Q: The target is DNA-binding protein G5P: MANLIIEIREGDSVRTQSGTSNRTGKPYSIRKQEGWFHSKTEPYPSKVELNLADNQPPYAPGMYQIDFDQSVFVDRYNSLQLGRLQLQRQAPKEVSKAS

The starting minibinder is: DDKAIKQLQLYIEILEYLLELAEKNPKAFIKILKKKINDGGDGDGDDAAEKNYKNFYKFLKENLAFIKKIKKKIKKKS

Modelled complex:
Amino acid sequence: MANLIIEIREGDSVRTQSGTSNRTGKPYSIRKQEGWFHSKTEPYPSKVELNLADNQPPYAPGMYQIDFDQSVFVDRYNSLQLGRLQLQRQAPKEVSKAS
Amino acid sequence: DDKAIKQLQLYIEILEYLLELAEKNPKAFIKILKKKINDGGDGDGDDAAEKNYKNFYKFLKENLAFIKKIKKKIKKKS
């Protein structure tokens, strides 16, 4: 069973979504990075957005999988919840090796 | 909107992956849960992990159904 694959391409945009929260009256600013989700049900990847944490640099171009250990947390009721998606770079296959 | 549908499809596949992991490879899934619970300082991870597994499994099933319903509504509007 393969983990989900998100591709970051060179030139993919990072945008800022900002405004004023209707609930708190405070300004908010969320950076969103474009990525390409390789769905198992589609022949071509789909453009999606990933929320970046404050001070998190954008992901470098490459192939990533979802880091579920970092993307889930245990709440105060001792229940797992899915939080902000965190990506980890997929280890490259050993395709060329001097031997 | 097509963008919203694609974003929902990502979340659907995330939930399906976690459900499949919980159903087909429960040892790997329970290992993740035990690590998370033990990082919280509780020394008895086995009972907490089993209760947490049942709660999270229920969460996954309910949220998957809800997100699929939302996606269907958006497609119906288009």

A: Every structure here is predicted, and each binding outcome is computed from the modelled interface rather than measured.

Q: What do the binder mutations p.Leu10Phe, p.Glu16Asn and p.Tyr17Lys do?

A: Leu10 rests on target Phe37 and Val48, Glu16 grazes target Lys40, and Tyr17 covers target Met1 through Leu4 and Phe68. Predicted binding is reduced, so the start remains the working design, which changes only when a trial improves on it. Phe10 reaches additional nonpolar residues, but Asn16 has no lasting contact and Lys17 loses target Met1 through Asn3, which may outweigh that gain.

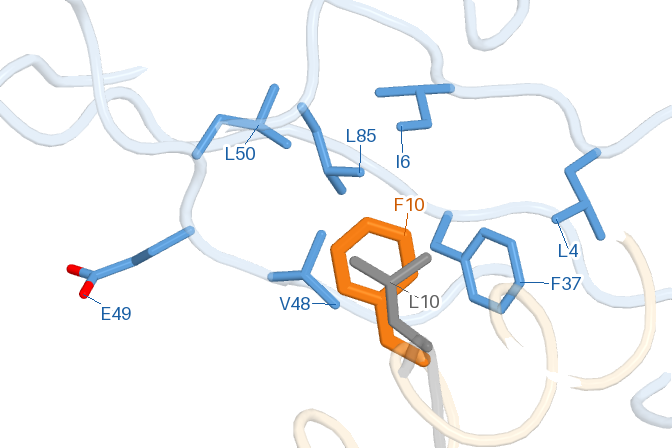
Binder p.Leu10Phe near target Phe37 and Val48, with the old side chain gray, the new one orange and target residues blue. Each close-up shows one of several predicted models, with close polar atoms joined by dashes; some don't hold up in repeat predictions, and the text doesn't count them.

Q: What about p.Lys36Asn, p.Asn55Asp and p.Phe59Tyr?

A: Lys36 hydrogen-bonds to the target backbone at Asp69 and Val72, Asn55 has no regular partner, and Phe59 brushes target Gln81. Predicted binding is unchanged. Asn36 trades those bonds for contact with target Phe73, while Tyr59 meets target Ser79 and Leu80, perhaps compensating.

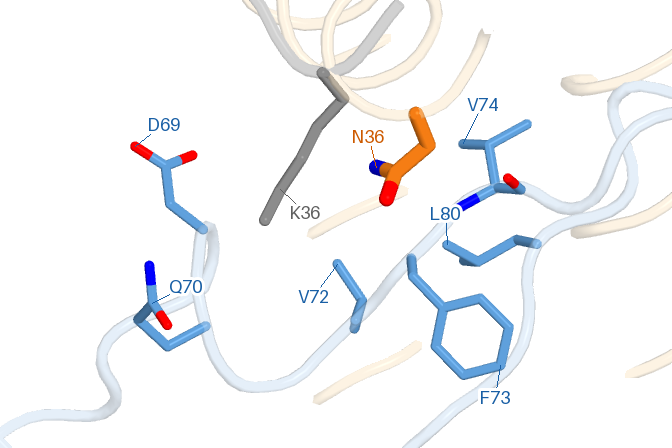
Binder p.Lys36Asn beside target Asp69, Val72 and Phe73.

Q: And p.Gln7Asp, p.Leu10Met and p.Tyr17Phe?

A: Gln7 lies against target Val48 and hydrogen-bonds to the target's Glu49 backbone; Leu10 and Tyr17 touch target Phe37 and Phe68, respectively. Predicted affinity falls. The variant cannot be placed reliably, so contacts offer no explanation.

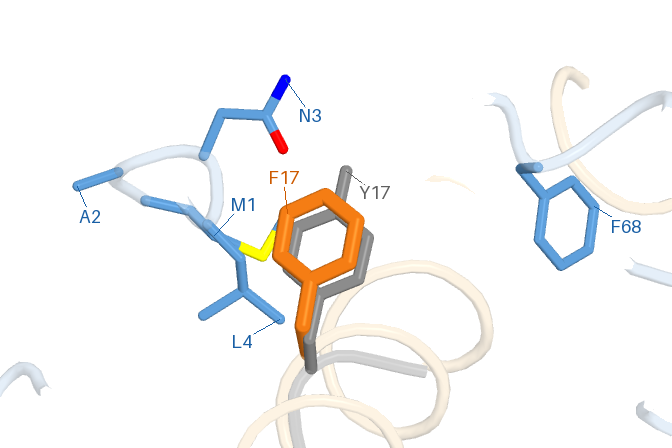
Binder p.Tyr17Phe near target Met1, Leu4 and Phe68.

Q: How do p.Tyr17Leu, p.Glu20Lys and p.Lys36Tyr fare?

A: Tyr17 and Glu20 share target Met1, while Lys36 holds target Asp69 and Val72. This variant is predicted to bind far worse. Its position is uncertain, and no single mutation can be blamed.

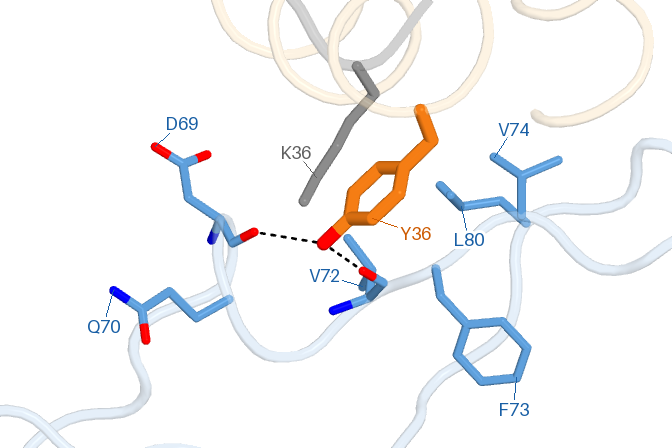
Binder p.Lys36Tyr near target Asp69 and Val72.

Q: What happens with p.Lys6Arg, p.Glu13Asp and p.Tyr17Phe?

A: Lys6 touches target Ser46, Glu13 hydrogen-bonds to target Ser39 and the Lys40 backbone, and Tyr17 covers the target's N-terminus. The set is expected to reduce affinity. Arg6 adds a bond to the target's Lys47 backbone, but Asp13 loses the glutamate's bonds, plausibly because it is shorter. Phe17, lacking the hydroxyl, loses target Ala2 and Asn3.

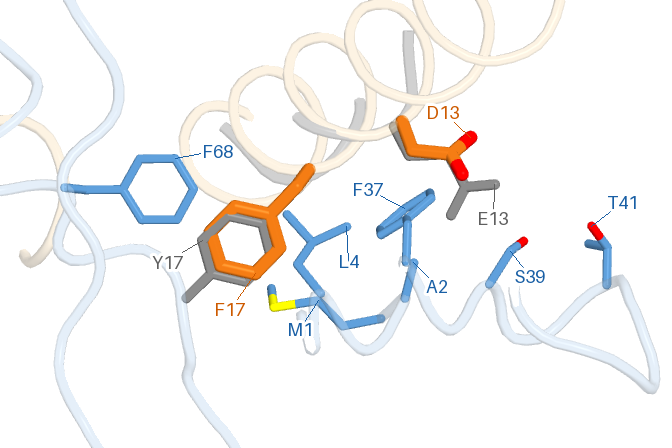
Binder p.Tyr17Phe and p.Glu13Asp with target Leu4, Phe37 and Ser39.

Q: What of p.Lys35Arg, p.Asn52Pro and p.Phe56Trp?

A: Lys35 forms a salt bridge with target Asp69, Asn52 bonds to the target backbone at Asn78 and Leu80, and Phe56 touches that leucine. Predicted affinity holds level. Arg35 keeps the bridge and Pro52 loses the bonds, possibly offset by Trp56 reaching target Val74 and the Asn78 backbone.

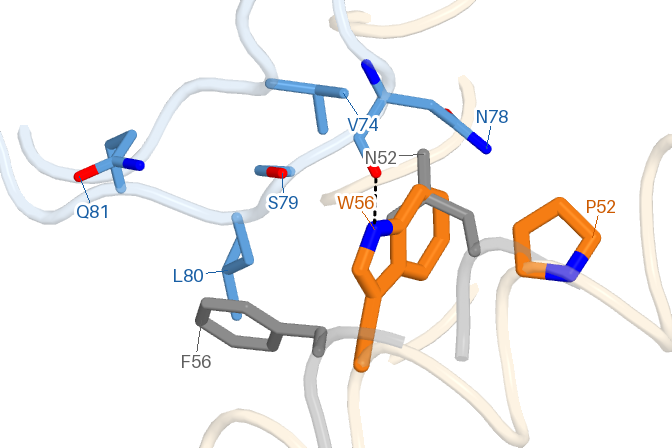
Binder p.Phe56Trp and p.Asn52Pro near target Val74, Asn78 and Leu80.

Q: What follows from p.Gln7Asn, p.Glu20Val and p.Leu21Ala?

A: Gln7 bonds to the target's Glu49 backbone, while Glu20 and Leu21 rest against target Met1. Predicted affinity falls sharply. No dependable arrangement emerges; asparagine may be too short for glutamine's bond, but this trial cannot separate the mutations.

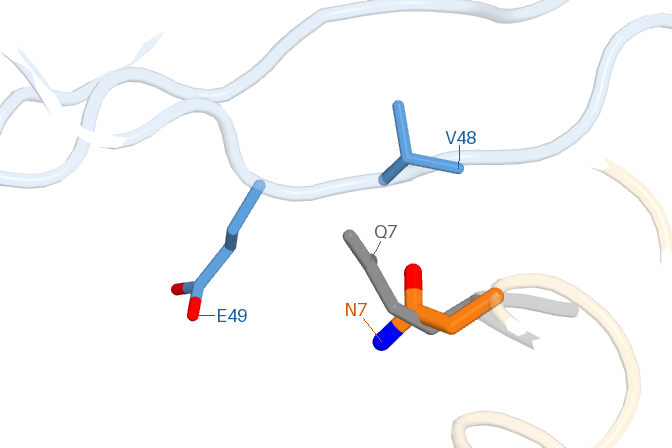
Binder p.Gln7Asn near target Val48 and Glu49.

Q: What does p.Lys36Leu do alone?

A: It replaces the lysine bonded to target Asp69 and Val72, and is predicted to destabilize the complex. Leu36 still touches target Val72, but its side chain cannot donate hydrogen bonds. That suggests the bonds help, and that new contacts made up for their loss in the Asn36 variant.

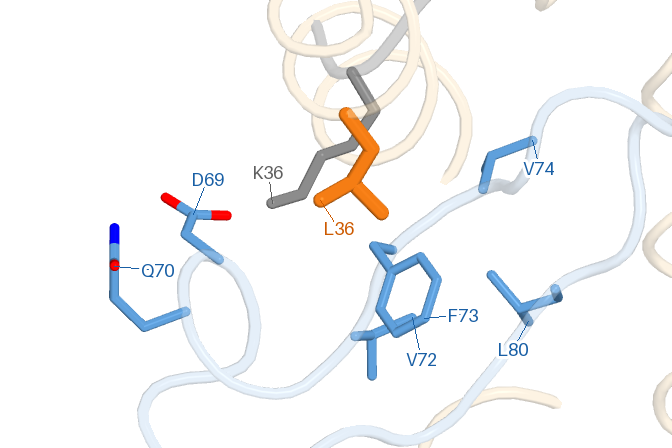
Binder p.Lys36Leu near target Asp69 and Val72.

Q: And p.Tyr11Ile?

A: Tyr11 has no consistent contact with the target. Predicted binding is unchanged. Ile11 finds no partner either, which probably explains the indifference.

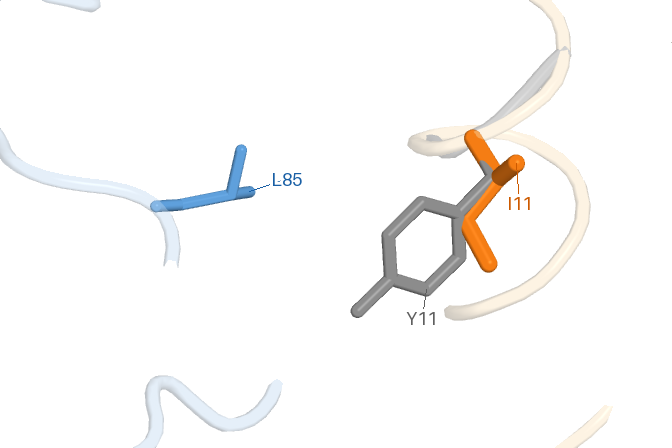
Binder p.Tyr11Ile near target Leu85.

Q: How does p.Gln7Tyr fare?

A: Gln7 sits on target Val48 and bonds to the neighboring backbone. Predicted binding is greatly reduced. The resulting complex is too uncertain to read, but a bulky ring may not fit where a slim amide meets the target strand.

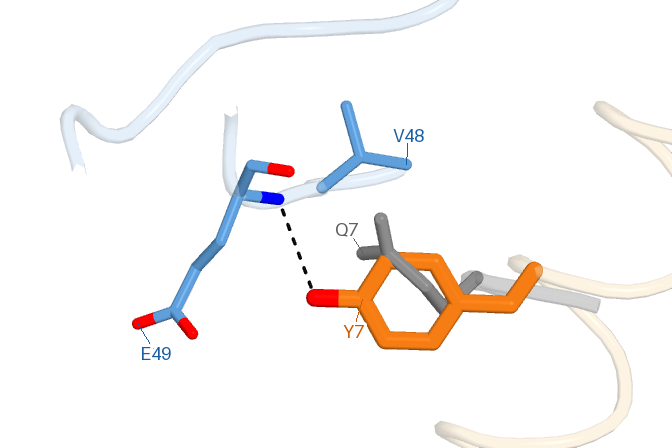
Binder p.Gln7Tyr beside target Val48 and Glu49.

Q: What about p.Lys3Leu?

A: Lys3 forms a salt bridge with target Glu49 but lies near the like-charged target Arg15. Predicted affinity stays about the same. Leu3 only skims target Lys47 through Glu49, so losing an attraction and a repulsion together may cancel out.

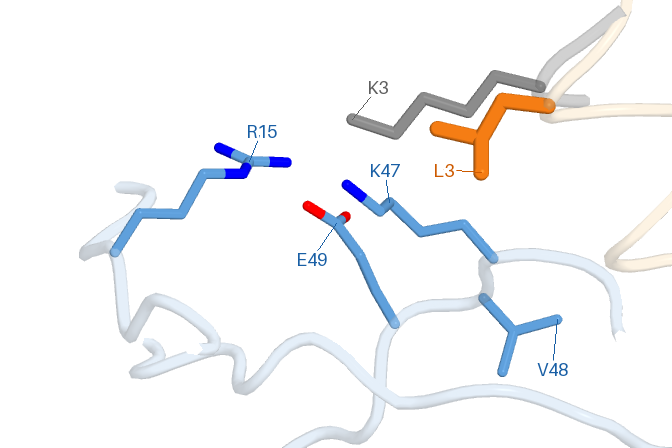
Binder p.Lys3Leu with target Arg15 and Glu49.

Q: What do p.Leu10Val, p.Tyr17Leu and p.Leu18Pro do?

A: Leu10 rests on target Phe37 and Val48, and Tyr17 and Leu18 both meet target Phe68. The variant is predicted to bind much worse. Its placement is unreliable, though smaller side chains could leave gaps and proline could disrupt the binder's first helix.

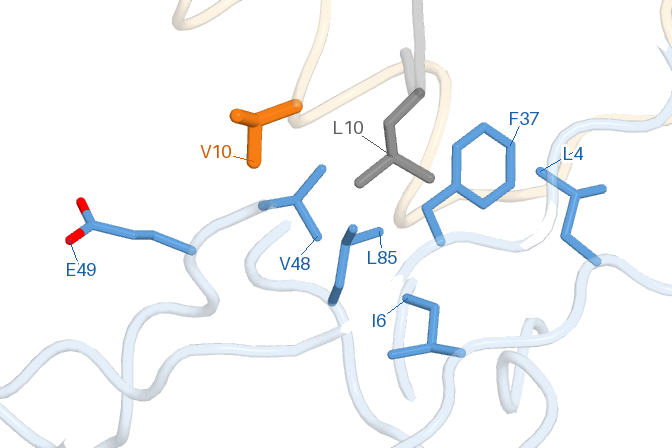
Binder p.Leu10Val, laid onto the earlier design's pose, near target Phe37 and Val48.

Q: And p.Lys6Leu, p.Glu20Ile and p.Asn55Lys?

A: Lys6 touches target Ser46, Glu20 touches target Met1, and Asn55 lacks a regular partner. Predicted affinity falls. Leu6 and Ile20 keep those contacts, and Lys55 bonds to the target's Tyr77 backbone. However, binder Tyr17 loses target Ala2 and binder Leu21 loses target Met1, so a looser fit at the target's N-terminus may contribute.

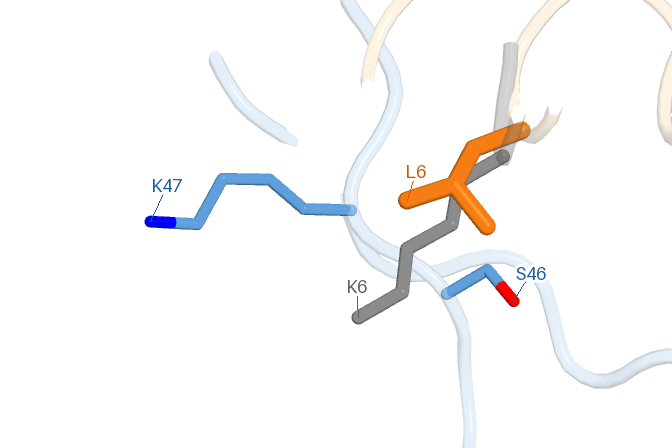
Binder p.Lys6Leu beside target Ser46 and Lys47.

Q: What happens with p.Glu20Asp, p.Lys36Ala and p.Asn52Val?

A: Glu20 meets target Met1, while Lys36 and Asn52 each bond to the target backbone. Predicted binding is unchanged. Asp20 keeps its contact, and the backbone bonds disappear. New packing may compensate: Val52 against target Val74 and Asn78, binder Ile32 against target Phe68, and binder Phe59 against target Gln81.

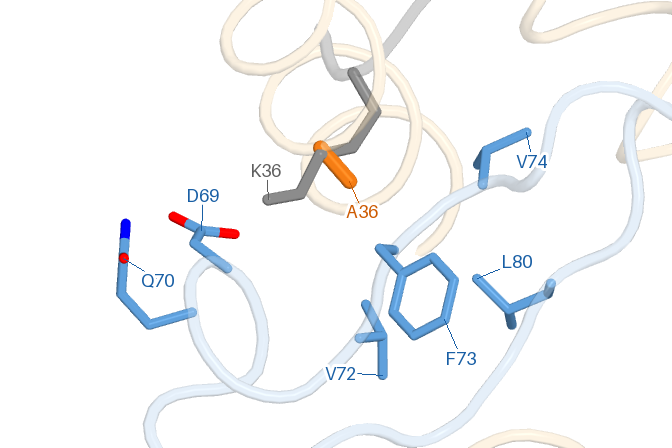
Binder p.Lys36Ala near target Asp69, Val72 and Phe73.

Q: What of p.Leu15Trp, p.Phe59Ser and p.Asn63His?

A: Leu15 and Asn63 have no lasting target contacts, and Phe59 only brushes target Gln81. Predicted binding is improved, and this becomes the working design. Trp15 lies against target Gln81 and Leu82, Ser59 hydrogen-bonds to target Ser79, and His63 bonds to the target's Leu80 backbone. A larger ring and two polar partners probably engage this strand more fully, though no mutation can be credited alone.

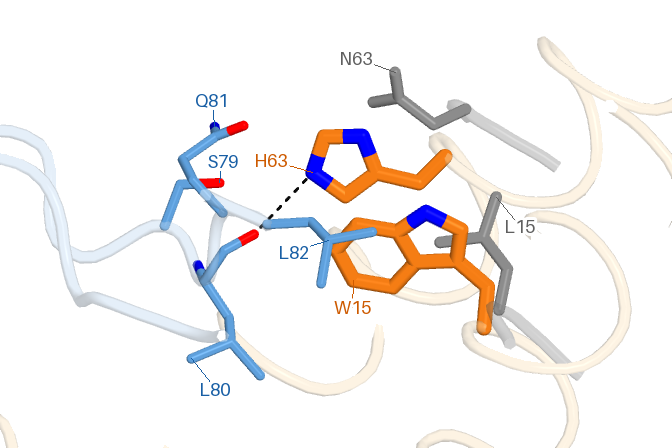
Binder p.Leu15Trp and p.Asn63His along target Ser79 through Leu82.

Q: How do p.Trp15Tyr, p.Gly43Glu and p.Phe56Ala fare?

A: Trp15 covers target Gln81 and Leu82, Gly43 sits in a loop without a partner, and Phe56 now touches target Val74 and Asn78 through Leu80. Predicted affinity is about level, so the working design stands. Tyr15 keeps target Leu82, Glu43 stays free, Ala56 merely grazes target Leu80, and binder His63 loses its bond. The contacts do not explain why these losses cost so little.

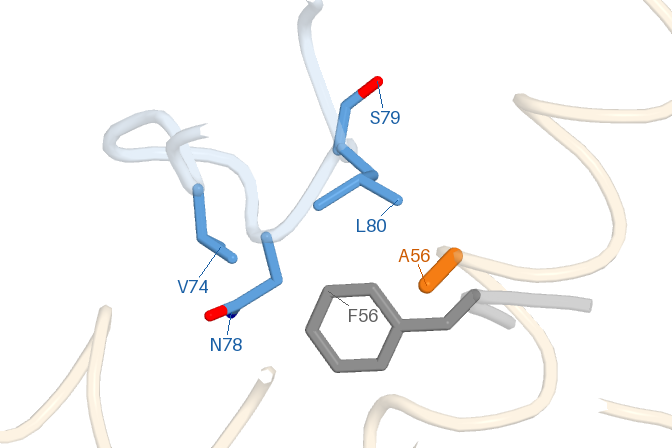
Binder p.Phe56Ala near target Val74 and Asn78 through Leu80.

Q: And p.Ala48Arg?

A: Ala48, in the binder's third helix, makes no regular target contact. The mutation is expected to enhance affinity and joins the working design. Arg48 hydrogen-bonds to target Asn78 and the target's Asp75 backbone, probably because its long side chain carries donors across a gap alanine cannot span. Binder Ser59 and Leu60 also settle against target Ser79 and Leu80, respectively.

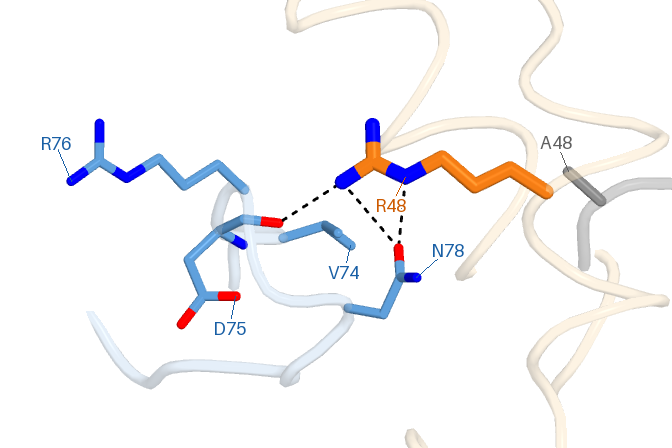
Binder p.Ala48Arg beside target Asp75 and Asn78.

Q: What about p.Glu20Asp, p.Ile32Leu and p.Lys58Asn?

A: Glu20 rests on target Met1, Ile32 skims target Asp69 and Val72, and Lys58 has no consistent partner. Predicted affinity rises, and all three mutations are kept. Leu32 now fits against both target residues, while Asp20 hardly reaches target Met1 and Asn58 remains free. Leucine's different branching may suit this patch, but the trial does not isolate it.

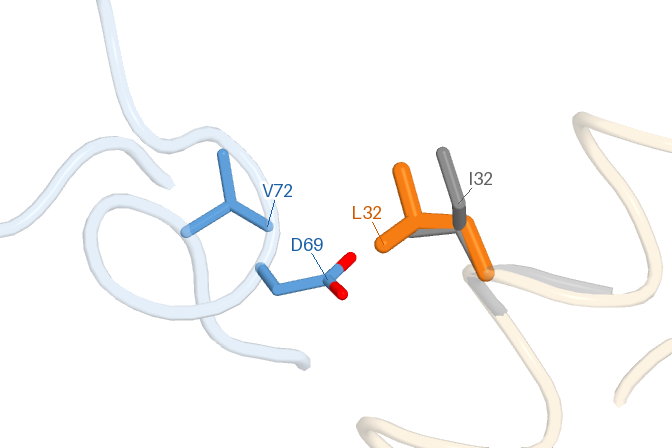
Binder p.Ile32Leu beside target Asp69 and Val72.

Q: Which design is best overall?

A: The last working design, carrying p.Leu15Trp, p.Glu20Asp, p.Ile32Leu, p.Ala48Arg, p.Lys58Asn, p.Phe59Ser and p.Asn63His, is predicted to bind far better than the start, with a confidently modelled interface.

Its sequence is: DDKAIKQLQLYIEIWEYLLDLAEKNPKAFIKLLKKKINDGGDGDGDDRAEKNYKNFYNSLKEHLAFIKKIKKKIKKKS

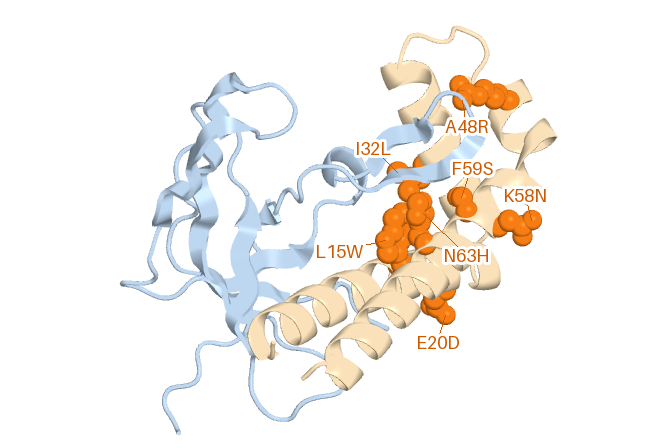
The whole final complex, with the target pale blue, the binder pale orange and side chains that differ from the start as orange spheres.

Q: What does this target want from a binder?

A: The predictions favor a first helix that lays nonpolar side chains, here Leu10, Ile14, Tyr17 and Leu18, across target Leu4, Phe37, Val48, Phe68 and Leu85. Alongside, binder Gln7 and Glu13 supply polar groups long enough to reach the target backbone. At target Asp69 and Val72, the favored design offers Leu32 for packing, Lys35 for a salt bridge and Lys36 as a hydrogen-bond donor.

They also favor fuller coverage of target Asp75 through Leu82. The long donor Arg48 is the clearest case, while an aromatic residue at binder position 15 with polar Ser59 and His63 is supported only as a group.

They disfavor tyrosine at binder position 7 and leucine at 36. Every variant replacing Gln7, Leu10 or Tyr17 is predicted to bind worse, although the latter two never change alone. Shortening Glu13 or putting proline in the first helix also looks risky, whereas binder positions 3 and 11 tolerate the substitutions tried.